Client: My target is a bacterial TfoX N-terminal domain-containing protein: MAPKHDGFRDFVLDQLNGLPGLTHRAMFGGYGLYCGRVFFGIIHKGRLYFKTNAATAPRYREREMKRFRPNAKQTLNTYYEVPVDVLEDAGELTIWAQQASNL

The starting nanobody is: QVQLVESGGGLVQAGGSLRLSCAASGFTYRVWRMEWYRQAPGKEREGERLARINGHGTRYADSVKGRFTISRDNAKNTVYLQMNSLKPEDTAVYYCNVFSLSSSGLSADYWGQGTQVTVSA

Modelled complex:
């Protein structure tokens, strides 16, 4: 039988291999991403979300990205889904991750 | 229809070599990553990730670094695992894994059926 693993999490970690200090922790059905002590990202149900502020959120909204909803009753207002074209480009993804981790 | 066909396993003496192949077909998505895993007989542990290859290069588990080499033939959509200096503790079922991601962000993870490698003392 094939081993258990999370292919999407592993893909994200591979794409961010160049981000110093990257760690992850299991969180309510997914993973939280940290750069050092800074929580900046969420992997949940095959999607990646990054923390934003007033300056960075517009570039997510212009791509029509949605905010993270851990369940039907909650929305984390500052976490937006990363667009797939950014996700596929490790260099660009790392830039977005560094920005999210420095807010 | 997605298919992964593993081959190249078998019985080999310690110190010997084997080359495993995993041929992938039927993908409608771009293939992003290919990996090899193994699961030792009688262990309750989850499988050990041995090697991966993607657009950024290769990575290896410490247990096999310097002895195993992963490679890919893009024309054949096939990944290989060259295993040198084999030890009895390398005895396991070896699995290939393919991860793909579509332009819409849909991801999929595919597994072969596994191929047995047995290393005798």
């Amino acid at each position: 039988m094939a081993p258990k693993h999370d292919g999407f999490r592993d893909f994200v970690l591979d794409q961010l291999n160049g981000l110093p200090g990257l760690t992850h922790r299991a969180m309510f059905g997914g993973y939280g991403l940290y750069c050092g002590r800074v929580f900046f990202g969420i992997i949940h149900k095959g999607r990646l979300y990054f923390k934003t502020n007033a300056a960075t959120a517009p570039r997510y909204r212009e791509r029509e990205m949605k905010r993270f909803r851990p369940n039907a009753k909650q929305t984390l207002n500052t976490y937006y889904e990363v667009p797939v074209d950014v996700l596929e480009d490790a260099g660009e993804l790392t830039i977005w991750a560094q920005q999210a981790s420095n807010l | 229809q997605v298919q992964l066909v593993e081959s190249g396993g078998g019985l080999v003496q310690a110190g010997g070599s084997l080359r495993l192949s995993c041929a992938a077909s039927g993908f409608t998505y771009r293939v992003w990553r290919m990996e090899w895993y193994r699961q030792a007989p009688g262990k309750e542990r989850e499988g050990e990730r041995l090697a991966r290859i993607n657009g950024h290069g290769t990575r290896y588990a410490d247990s096999v670094k310097g002895r195993f080499t992963i490679s890919r033939d893009n024309a054949k959509n096939t990944v290989y695992l060259q295993m040198n200096s084999l030890k009895p503790e390398d005895t396991a079922v070896y699995y290939c894994n393919v991860f793909s991601l579509s332009s819409s962000g849909l991801s999929a993870d595919y597994w072969g059926q596994g191929t047995q490698v047995t290393v005798s003392a």

How does it sit?

Consultant: Numbering each chain sequentially, its Tyr37, Asn97, Asp109 and Trp111 surround target His5. Its Trp32, Phe99 and Leu101 pack against target Phe11, while Arg49 and Arg52 form salt bridges with target Asp10 and Asp14, respectively. All structures and binding effects here are computed, not measured in a laboratory.

Client: Nanobody Asn54, in CDR2, grazes target Asp14. Does a design with isoleucine in its place outperform the start?

Consultant: No, it is predicted to underperform, so the start remains our reference, the best design so far. No reliable pose emerges, but a hydrophobic side chain may suit that acidic neighbour poorly.

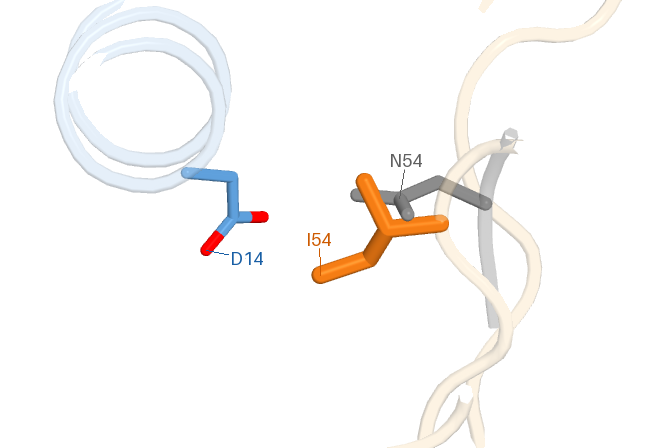
Isoleucine in place of Asn54 near target Asp14, with the old side chain gray, the new one orange and target residues blue. Throughout, dashed lines are the polar contacts of just the one model drawn; only those that persist from model to model count as bonds in the text.

Client: Framework Gly47 skims target Pro3, and CDR3's Asp109 packs against and hydrogen-bonds to target His5. Is proline in place of Gly47, with arginine in place of Asp109, affinity-enhancing or affinity-reducing?

Consultant: It is expected to be strongly reducing, with no dependable pose. Losing aspartate's hydrogen bond or stiffening the backbone could be responsible; this design cannot separate them.

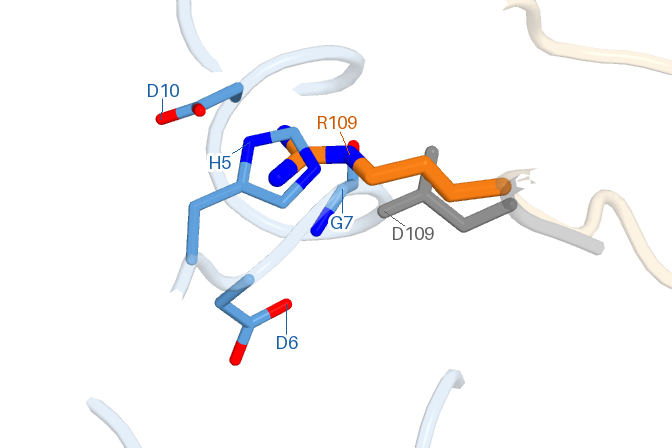
Arginine in place of Asp109, overlaid on the earlier pose, with target His5, Asp6, Gly7 and Asp10.

Client: Explain what lysine alone does in place of Asp109, that partner of target His5.

Consultant: It greatly impairs predicted binding and leaves the pose uncertain. Lysine reverses the charge and cannot accept a hydrogen bond, which probably matters beside this histidine.

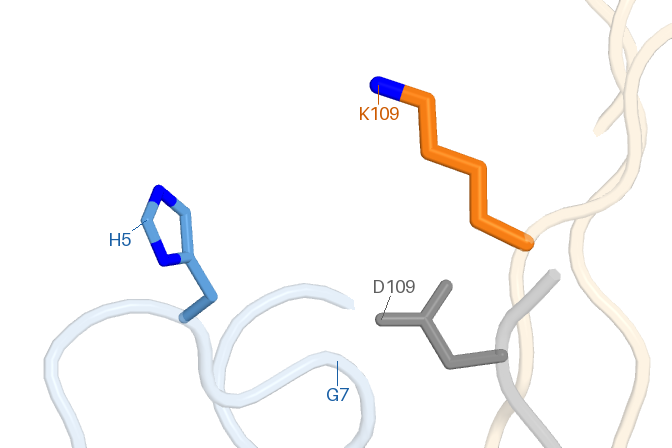
Lysine in place of Asp109, with target His5 and Gly7.

Client: In CDR3, Asn97 hydrogen-bonds to target His5, and Ser104 brushes target Arg47 and Val84. Do histidine in place of Asn97 and arginine in place of Ser104 reinforce the interaction?

Consultant: Yes, the prediction is reinforcement, and both enter the reference. His97 packs against target His5, Arg104 keeps the same glancing contacts, and nanobody Arg33 gains salt bridges to target Asp10 and Asp14. Packing between the rings may help, though this design credits neither mutation alone.

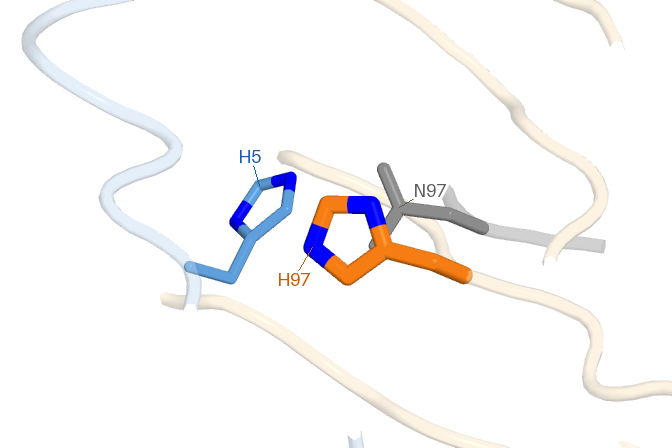
Histidine in place of Asn97, with target His5.

Client: CDR2's Arg52 now only grazes target Asp14. What affinity change is expected with valine in its place?

Consultant: A predicted increase, so Val52 is carried forward. It makes no lasting contact, but nanobody Arg59 gains a salt bridge to target Asp14, while Arg33 loses its bridge to target Asp10. Removing one arginine may let another pair more effectively.

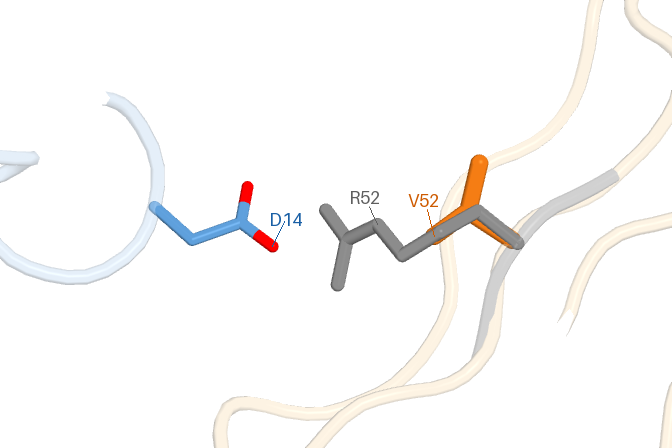
Valine in place of Arg52, with target Asp14.

Client: Framework Arg49 bridges to target Asp10 but lies near target Arg9. Say we put asparagine in its place: gain, loss or no real change?

Consultant: No real change in modelled binding, so Arg49 stays. Asparagine has no stable target contact, and losing an attraction and a repulsion together may cancel out.

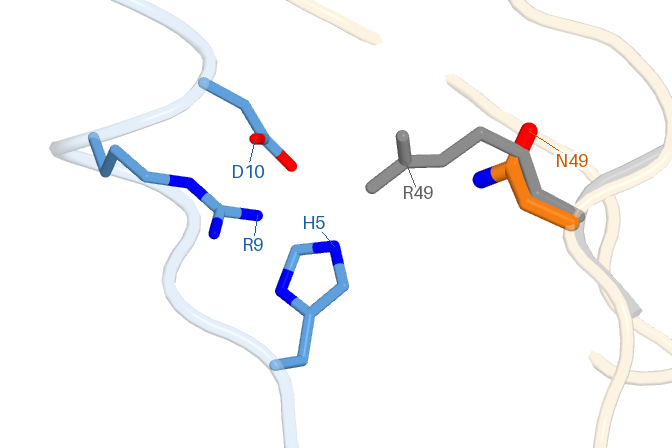
Asparagine in place of Arg49, with target His5, Arg9 and Asp10.

Client: CDR3's Leu101 rests against target Phe11 and Leu87. Does proline in its place outperform the reference?

Consultant: No, it is predicted to underperform badly, without a trustworthy pose. Proline probably gives up leucine's reach into this hydrophobic patch and may distort the loop.

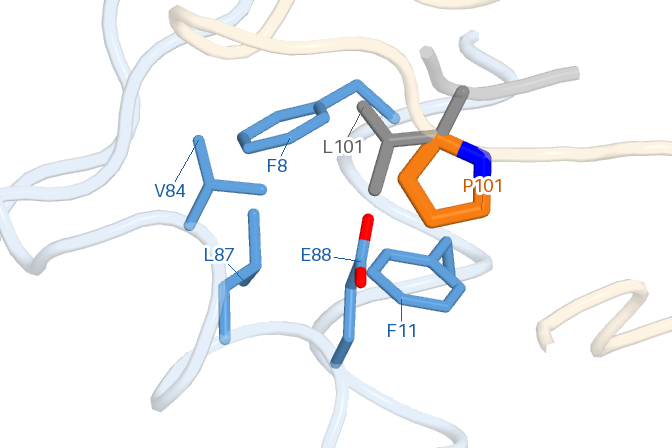
Proline in place of Leu101, with target Phe8, Phe11, Val84, Leu87 and Glu88.

Client: His97 packs against target His5, while Arg104 now lacks a consistent contact. Is restoring asparagine in place of His97 and serine in place of Arg104 enhancing or reducing?

Consultant: It is expected to reduce affinity. Asn97 only skims target His5 and Ser104 finds no steady partner, which suggests position 97 matters more.

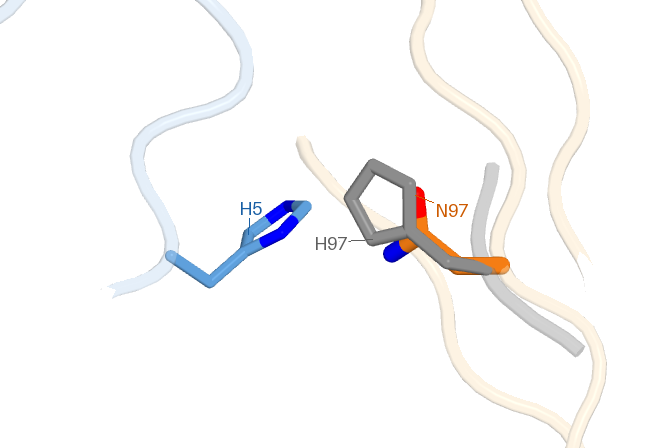
Asparagine in place of His97, with target His5.

Client: Explain what asparagine in place of His97 does alone, at that same contact with target His5.

Consultant: It impairs computed binding, showing that His97 contributes in its own right. Asn97 both packs against and hydrogen-bonds to target His5, and nanobody Tyr95 gains a hydrogen bond to the backbone of target Met1, so the contacts do not explain the loss.

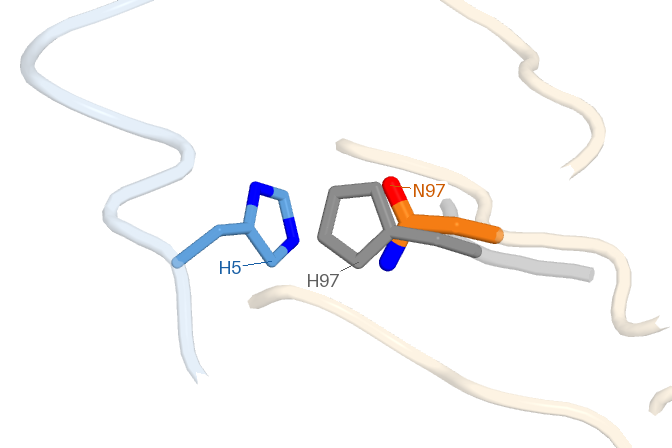
Asparagine in place of His97, beside target His5.

Client: CDR3's Ser103 lightly touches target Val84. Is the interaction likely to be reinforced by isoleucine in its place?

Consultant: No, it is predicted to be undermined. Isoleucine only brushes target Val84 and Glu88, although nanobody Leu101 gains packing against that glutamate. The added hydrophobic bulk may find nowhere to bury itself.

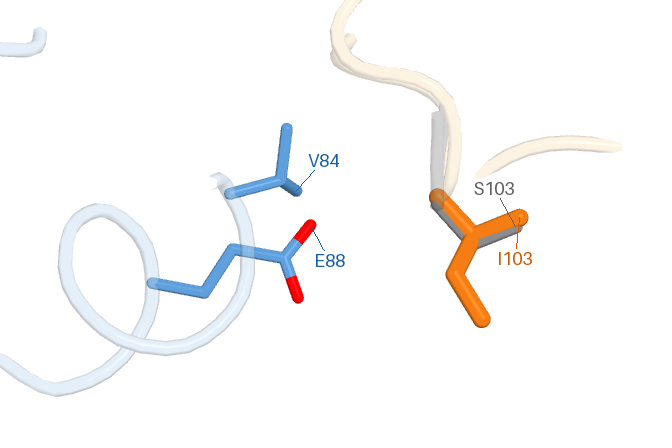
Isoleucine in place of Ser103, with target Val84 and Glu88.

Client: What affinity change comes with the smaller valine in place of Ser103, beside target Val84?

Consultant: An expected decrease. Valine scarcely reaches that residue, and Leu101 again packs against target Glu88. This loop position may prefer something small and polar.

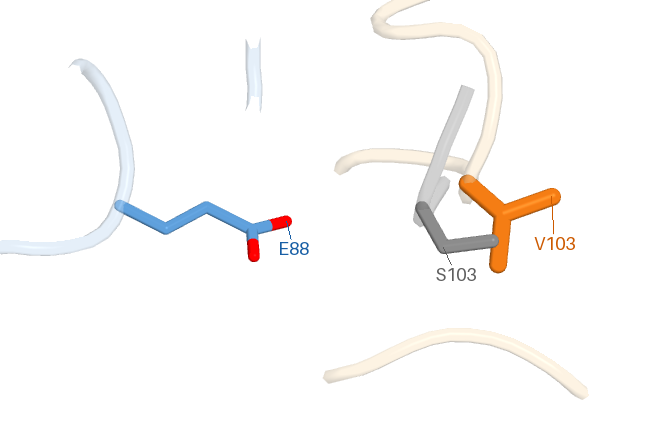
Valine in place of Ser103, with target Glu88.

Client: Say we put tryptophan in place of Arg49, which pairs with target Asp10 near target Arg9. Gain, loss or no real change?

Consultant: A predicted gain, and Trp49 joins the reference. It has no steady target contact, but nanobody Arg33 gains packing against target Phe11 and a hydrogen bond to target Asp10's backbone, while Asp109 regains one to target His5. Since asparagine makes no real difference here, removing the charge seems insufficient; the large ring may help indirectly.

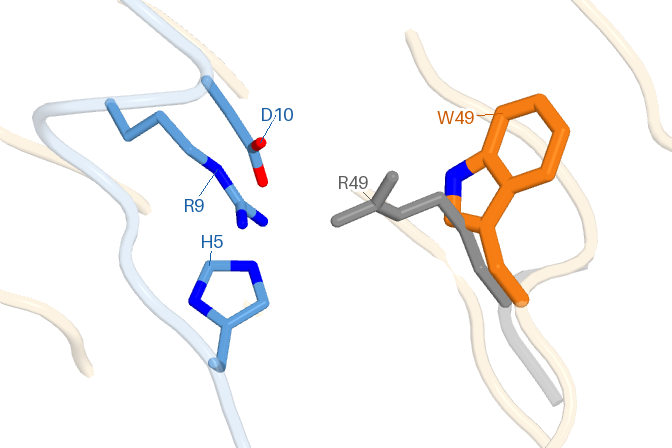
Tryptophan in place of Arg49, with target His5, Arg9 and Asp10.

Client: CDR3's Ser100 has no regular contact with the target. Does threonine in its place outperform the reference?

Consultant: Yes, it outperforms in the predictions and is kept. Threonine makes no regular contact either, so the cause is unclear. Its branched side chain might steady the loop between Phe99 and Leu101.

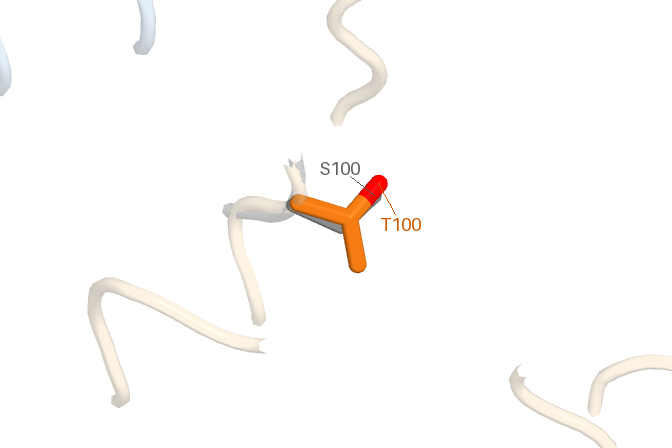
Threonine in place of Ser100, with no target residue near enough to draw.

Client: Asp109 now hydrogen-bonds to target His5 and the backbone of target Gly7. Is leucine in its place enhancing or reducing?

Consultant: It is expected to reduce affinity sharply, and the pose is unresolved. Leucine can make neither bond. As it is uncharged, the trouble with lysine probably also involves losing aspartate itself.

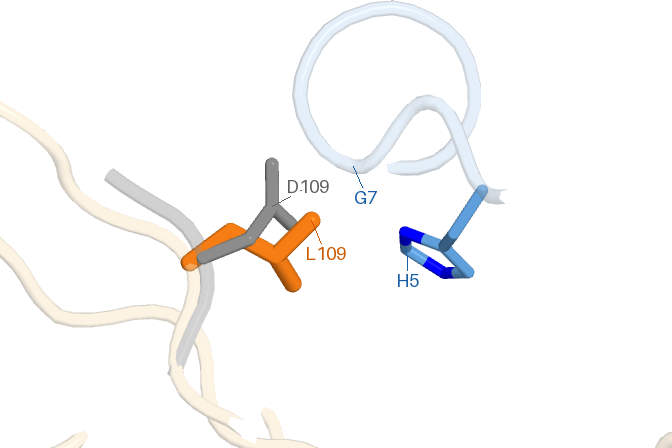
Leucine in place of Asp109, overlaid on the earlier pose, with target His5 and Gly7.

Client: His97 lies against target His5, and Ser103 grazes target Val84 and Glu88. Explain what asparagine in place of His97 does together with alanine in place of Ser103.

Consultant: The pair impairs modelled binding. Asn97 hardly reaches target His5, while alanine keeps serine's faint contacts. Losing His97 could account for the result, so alanine's own effect is unknown.

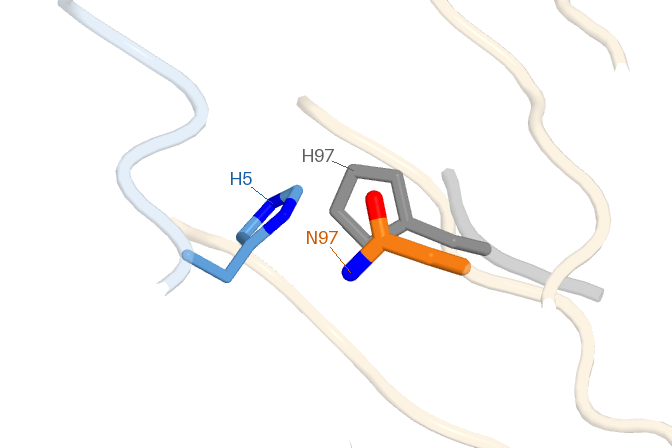
Asparagine in place of His97, next to target His5.

Client: Does leucine in place of Ser103, at the edge of target Val84 and Glu88, reinforce the interaction?

Consultant: No, the prediction is a weaker interaction. Leucine merely skims target Val84, even though nanobody Leu101 and Ser107 gain packing against target Phe8. As with isoleucine and valine, the extra hydrophobic surface seems poorly accommodated.

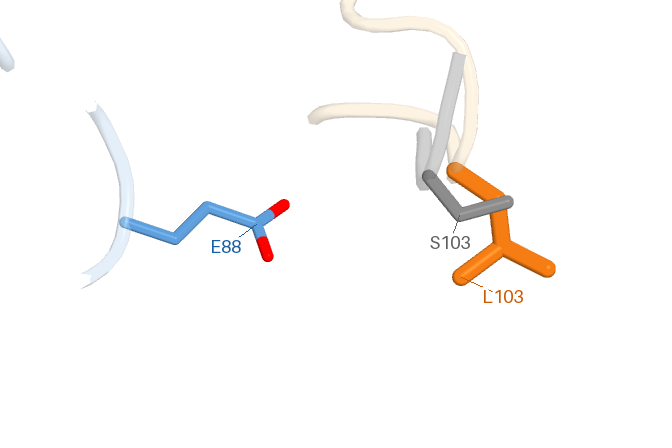
Leucine in place of Ser103, with target Glu88.

Client: CDR3's Gly105 brushes target Gly46 and Val84, and Asp109 bonds to target His5 and Gly7. Say we put alanine in place of Gly105 and lysine in place of Asp109: gain, loss or no real change?

Consultant: A large predicted loss, with no convincing pose. Lysine alone is similarly damaging in the starting design, so alanine cannot be judged.

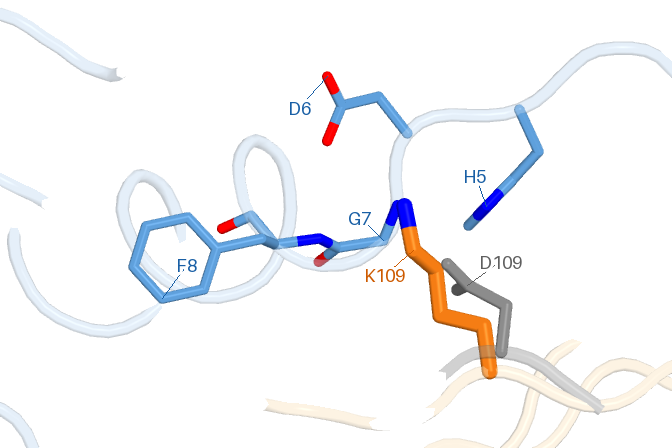
Lysine in place of Asp109, overlaid on the earlier pose, with target His5, Asp6, Gly7 and Phe8.

Client: Which design comes out best overall?

Consultant: The one carrying Trp49, Val52, His97, Thr100 and Arg104. It has a confidently modelled interface and is predicted to bind far better than the start: QVQLVESGGGLVQAGGSLRLSCAASGFTYRVWRMEWYRQAPGKEREGEWLAVINGHGTRYADSVKGRFTISRDNAKNTVYLQMNSLKPEDTAVYYCHVFTLSSRGLSADYWGQGTQVTVSA

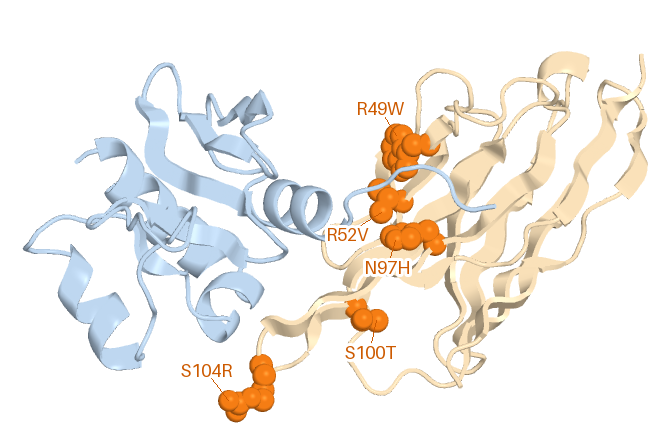
The whole final complex, with the target pale blue, the nanobody pale orange and side chains that differ from the start as orange spheres.

Client: What does this target want from a binder?

Consultant: The predictions favor rings and hydrogen-bond partners around target His5: Tyr37, His97 and Trp111, with Glu35 and especially Asp109. They favor hydrophobic side chains over target Phe11, supplied by Trp32, Phe99 and Leu101, the leucine also reaching target Val84 and Leu87. Target Asp14 is met by positive or polar partners, namely Arg33, Arg59, Asn54 and His56.

Away from direct contact, they favor tryptophan at nanobody position 49, valine at 52 and threonine at 100, while Arg104 has no separately established benefit. They argue against lysine or leucine at 109, proline at 101, asparagine at 97, isoleucine at 54, and larger hydrophobic side chains in place of Ser103.